The target is a PadR family transcriptional regulator from Candidatus Bathyarchaeota archaeon.

Target sequence: MGDAVWNSISQSFKDGLLELIILRLVNDGPSQTAKKSELTKQLAKKAGIWLSEFQVLVILKRLEKHGMLKRIPNSQIFGITAHGKEEIYDRVSQMERFIGYVKEGSP

Starting minibinder sequence: SREEKAEFLERAGRALARFFREGDKEALREFFRLAREVKRDPSLRAFARELKKTPDAGFVAGIILRA

All structures and binding effects described here are computed predictions rather than measurements.

## Trial 1: A57R

Binder A57 sits in a loop, against target F98 and Y101. Predicted binding after A57R is much weaker, and the starting design remains the current lead. The variant has no reliably modelled binding mode, probably because a long, charged arginine fits poorly where a methyl group meets two aromatic rings.

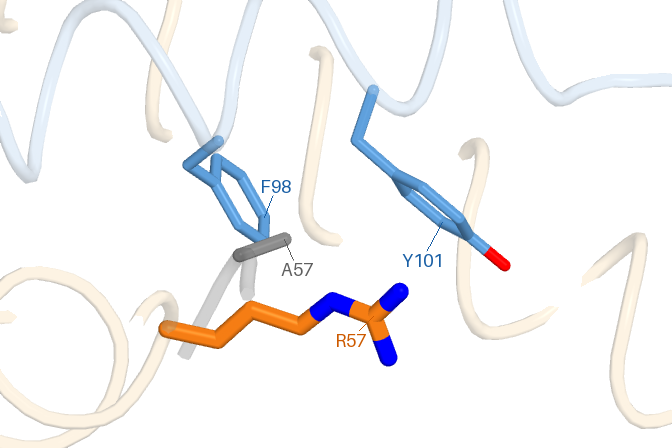
A57R near target F98 and Y101, with the old side chain in gray, the new one in orange and target residues in blue. Here and below, any dashes link polar atoms that lie close in one sampled model; the description keeps to bonds found in a majority of the models.

## Trial 2: R21L/L51A

Binder R21, in helix 1, touches target V92, forms a salt bridge with E96 and makes a backbone hydrogen bond to R24. Binder L51, in helix 3, contacts target F98, Y101 and V102. The predicted consequence of R21L/L51A is weakened binding, and the pair is dropped. In a shifted pose, L21 keeps only the backbone bond and A51 reaches only target Y101. The lost salt bridge and the reduced nonpolar contact could each contribute.

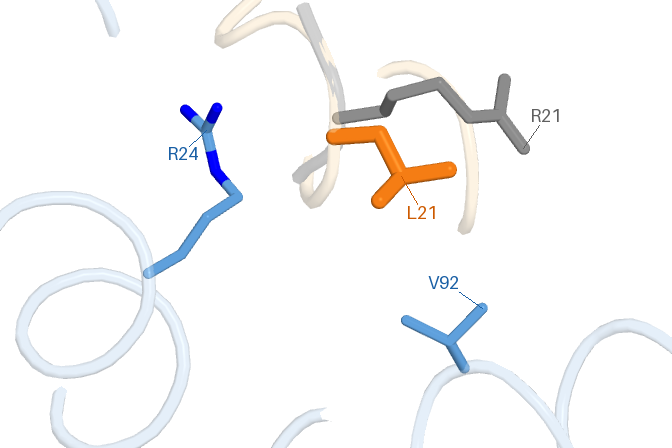
R21L near target R24 and V92, with the old binder superposed on the new pose.

## Trial 3: L51Q

This substitution makes binder L51 polar where it lies against target F98, Y101 and V102. According to the prediction, the L51Q variant binds far worse than the current lead and is discarded. It cannot be placed on the target with confidence. Glutamine is close to leucine in size, so the likely cost is burying an amide in a hydrophobic patch.

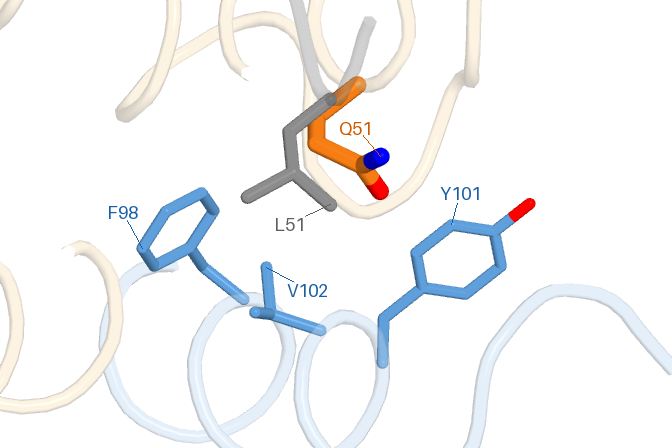
L51Q beside target F98, Y101 and V102.

## Trial 4: F19D

Binder F19, in helix 1, rests on target I21, R24 and L25. Computed binding after F19D is much weaker, so phenylalanine stays. No dependable complex emerges. Aspartate could in principle pair with target R24, but that apparently cannot make up for removing a ring from two aliphatic side chains.

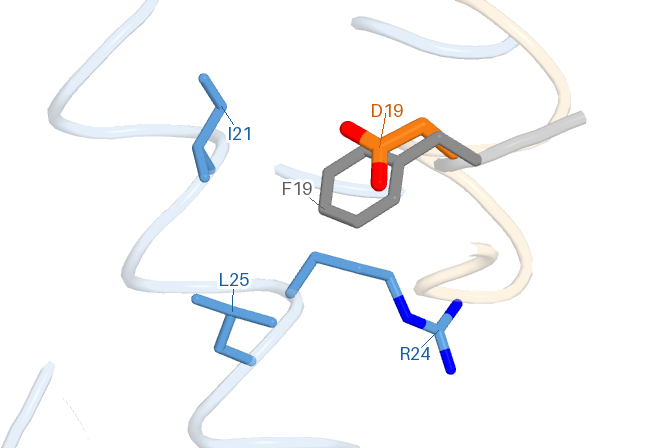
F19D near target I21, R24 and L25, with the variant superposed on the earlier pose.

## Trial 5: I63V

Binder I63, in helix 4, contacts target L17. I63V is predicted to weaken binding and is not kept. Valine still reaches L17, so the contacts offer no clear explanation, although a side chain one carbon smaller may fit less snugly.

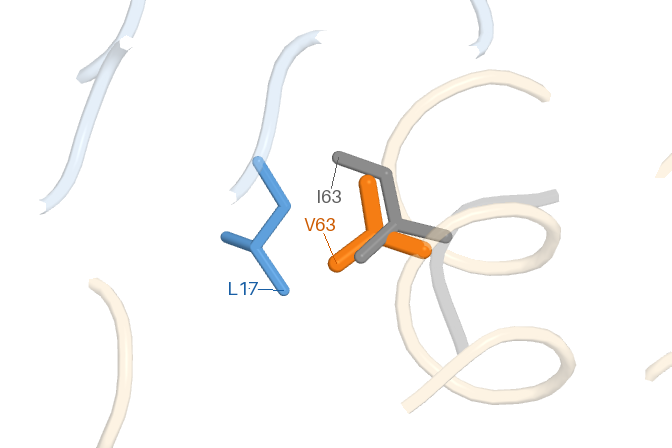
I63V next to target L17.

## Trial 6: F20V

Binder F20, in helix 1, touches target L17, L20, I21, R24 and M95, and its backbone hydrogen-bonds to R24. In the prediction, the F20V variant binds better than the current lead and replaces it. Valine keeps the backbone bond and the M95 contact, gives up the other packing and gains target V92. Binder R29 also gains a hydrogen bond to the backbone of target K46. The ring may have crowded this site despite its many contacts, with valine letting the helices settle together.

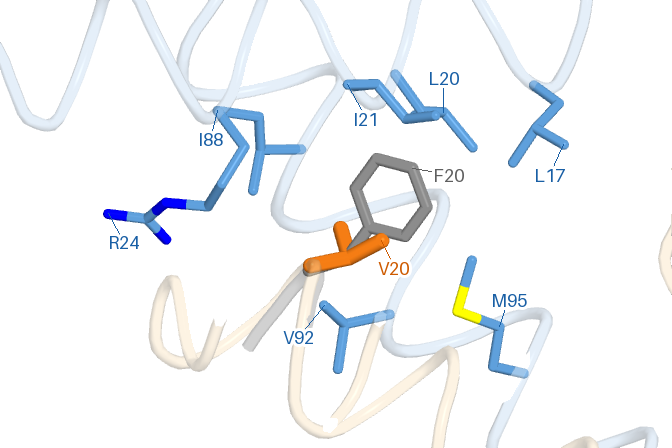
F20V among target L17, L20, I21, R24, I88, V92 and M95.

## Trial 7: E10Y/A57F

Binder E10, in helix 1, lies against target I99 and K103, while binder A57 meets target F98 and Y101. Modelled binding after E10Y/A57F is much weaker, and neither substitution is retained. The placement of the variant is uncertain. Crowding at position 57 would agree with the A57R result, but the tyrosine may also be responsible.

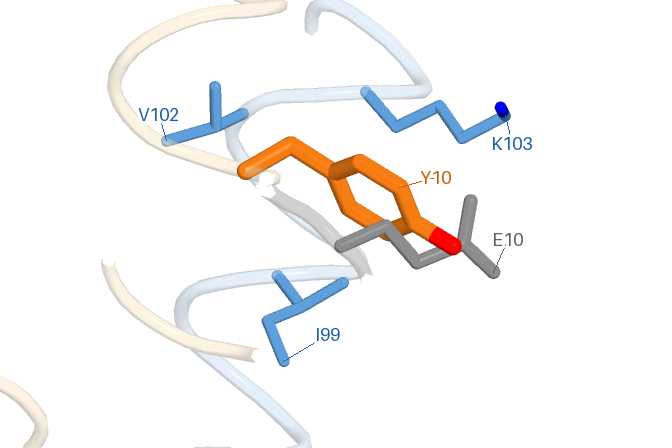
E10Y near target I99, V102 and K103.

## Trial 8: G23K

Binder G23, in the loop after helix 1, only grazes target R24 and D28. The computed consequence of G23K is greatly weakened binding, so glycine is retained. No convincing pose is found, despite the chance of a charge pair with target D28. The turn may need a backbone shape that favors glycine, or may lack room for a long side chain.

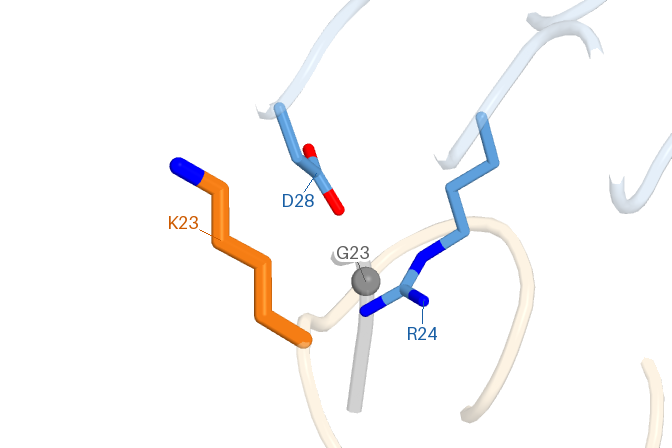
G23K beside target R24 and D28.

## Trial 9: L28V/F59Y

Binder L28, in helix 2, touches target I21, and binder F59, in helix 4, touches target L20, R91 and Q94. The L28V/F59Y variant is predicted to bind worse than the current lead and is set aside. V28 contacts target A47 instead of I21. Y59 keeps target R91 and Q94 and adds a hydrogen bond to R91, but loses L20. Elsewhere, binder V20 gains target L20 and binder E10 loses target I99. The new bond seems not to offset the altered hydrophobic packing, though the two substitutions cannot be judged separately.

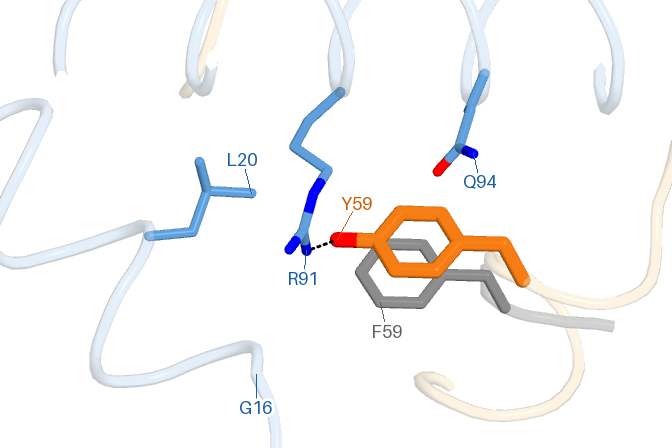
F59Y among target G16, L20, R91 and Q94.

## Trial 10: F19L

In the current lead, binder F19 lies against target I21 and R24. Predicted binding after F19L is much weaker, and the variant is dropped. Leucine keeps only I21. Binder V20 and R21 lose target V92, and binder K25 loses its packing with target K46, while binder R2 and A6 gain target G105 and V102, respectively. Hydrophobicity alone appears insufficient here, and the broad ring may help seat the neighboring residues.

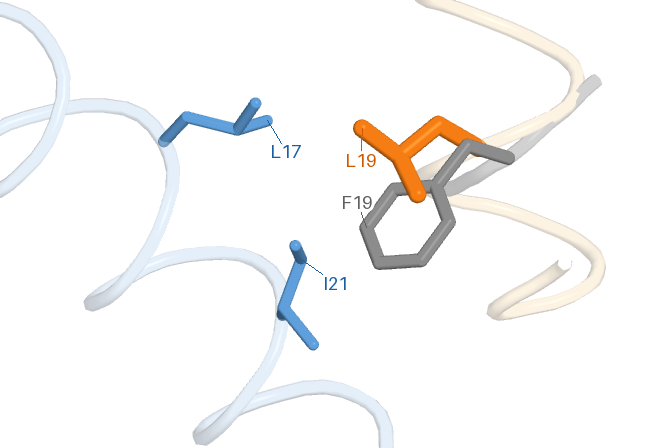
F19L near target L17 and I21, with the old binder superposed on the new pose.

## Trial 11: E10A

This trial shortens binder E10, which contacts target I99 and K103. The predicted consequence of E10A is strengthened binding, and the variant becomes the current lead. Alanine retains only K103, but binder E7 now forms a salt bridge with that lysine and binder A6 reaches target V102. Removing the glutamate plausibly lets the start of helix 1 sit closer, with a better-placed acid pairing with the lysine.

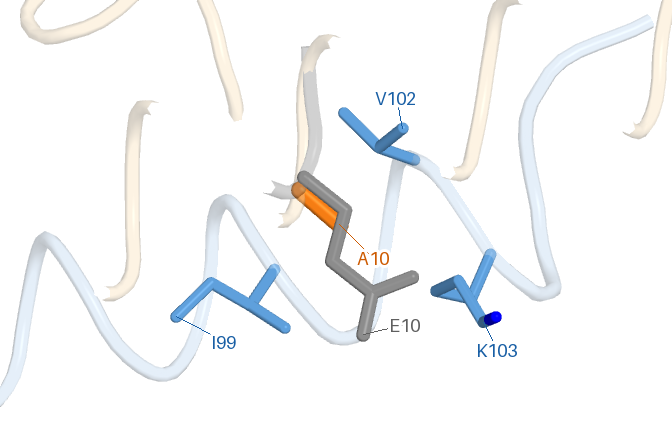
E10A near target I99, V102 and K103.

## Trial 12: A17W

Binder A17, in helix 1, touches target M95. According to the prediction, the A17W variant binds far worse than the current lead, so alanine stays. Tryptophan contacts target M95, E96 and I99 and hydrogen-bonds to E96, and the like charges of binder K25 and target K46 are no longer close. These apparent gains do not explain the result. The bulky indole may strain the fit between the helices.

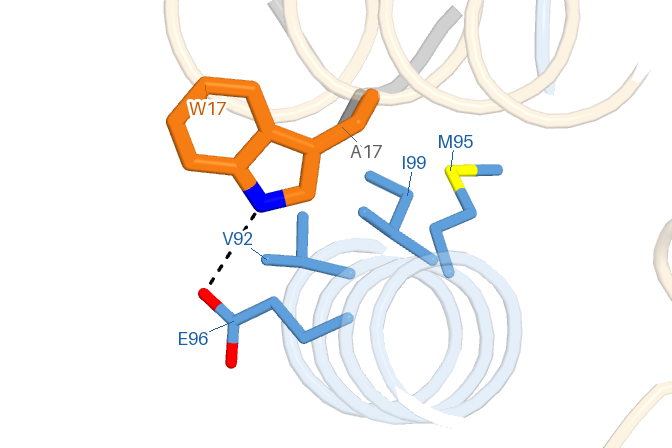
A17W among target V92, M95, E96 and I99.

## Trial 13: D56E/R66Q

Binder D56, in a loop, touches target Y101, and binder R66, in helix 4, contacts target D15 and forms a salt bridge with it. Computed binding after D56E/R66Q is stronger, and both substitutions enter the current lead. E56 still touches Y101, whereas Q66 leaves D15 for target F13. Binder K52 and F59 also gain F13, and binder F31 gains target L17. Fuller burial of F13 may outweigh the lost salt bridge, but neither substitution can be credited alone.

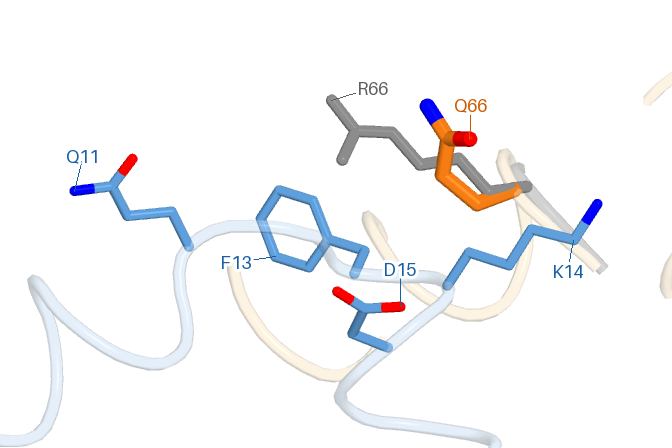
R66Q near target Q11, F13, K14 and D15.

## Trial 14: G62F/Q66L

In binder helix 4, G62 makes marginal contact with target F13 and Q66 rests against it. G62F/Q66L is expected to weaken binding and is not carried forward. F62 reaches target I9 and F13, and L66 reaches target S10, F13 and K14. However, binder K52 and I63 lose F13, and binder F31 loses target L17. The new hydrophobic groups seem to displace existing packing.

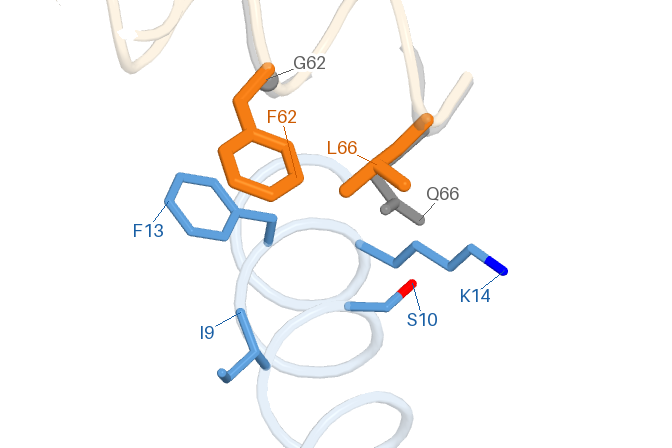
Q66L and G62F beside target I9, S10, F13 and K14.

## Trial 15: F19H

Histidine replaces binder F19 where it meets target I21 and R24. The F19H variant is modelled to bind far worse than the current lead and is discarded. H19 keeps R24 but loses I21, while binder V20 gains target I88 and binder I63 loses target F13. Together with F19D and F19L, this suggests that the site needs a side chain both aromatic and nonpolar.

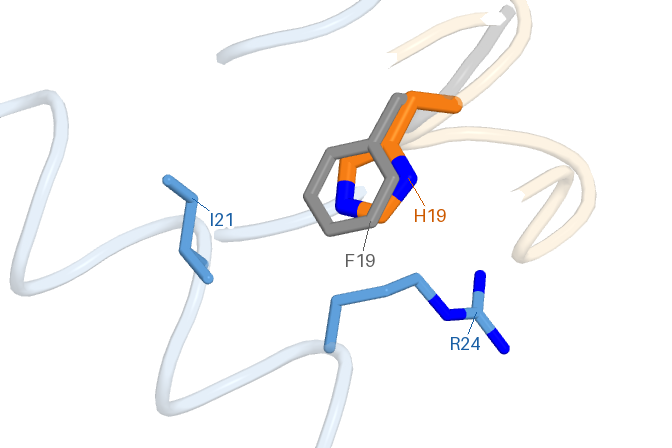
F19H next to target I21 and R24.

## Trial 16: V60M

Binder V60, in helix 4, sits against target M95 and F98. Predicted binding after V60M is weaker, so valine is retained. Methionine has the same partners and binder L16 gains target L17, which leaves the decline unexplained. A longer, flexible side chain may cost more to hold in a space that valine already fills.

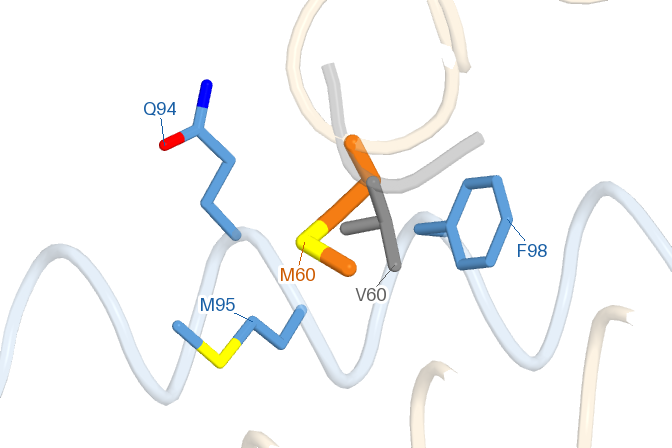
V60M beside target Q94, M95 and F98.

## Final design and target preferences

The best design carries E10A/F20V/D56E/R66Q. It has a confidently modelled interface and is predicted to bind far better than the starting design.

Final sequence: SREEKAEFLARAGRALARFVREGDKEALREFFRLAREVKRDPSLRAFARELKKTPEAGFVAGIILQA

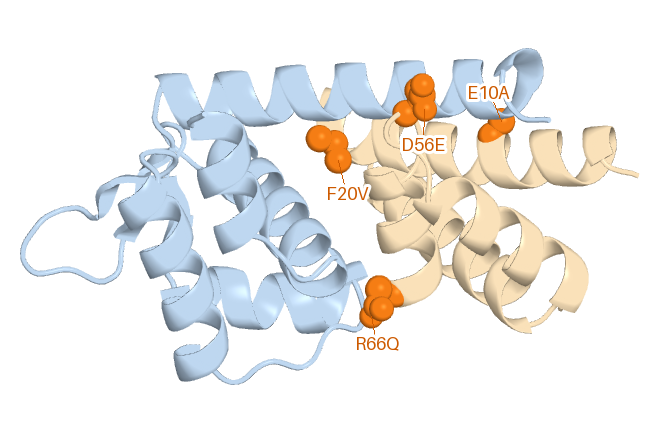
The final complex, with the target in pale blue, the binder in pale orange and side chains that differ from the start as orange spheres.

The predictions favor a closely fitted hydrophobic face against the target's helices. Binder position 19 does best with phenylalanine over target I21 and R24, and position 51 with leucine against target Y101 and V102. In helix 4, valine is preferred to methionine at position 60, facing target M95 and F98, and isoleucine to valine at position 63, facing target L17. Small side chains suit the apparently tight sites: alanine at binder positions 10, 17 and 57, valine at 20 and glycine at 23.

Around this core, the favored model has salt bridges from binder E7 to target K103 and from binder R21 to target E96. Binder E56 and Q66 are favored as a pair, in an arrangement where binder K52, F59, I63 and Q66 surround target F13.

The predictions argue against charged or polar replacements at binder positions 19 and 51, leucine at 19, and large side chains at 17, 23 and 57. They also caution against adding bulk simply to gain contacts, since several variants with new contacts or hydrogen bonds are computed to bind more weakly.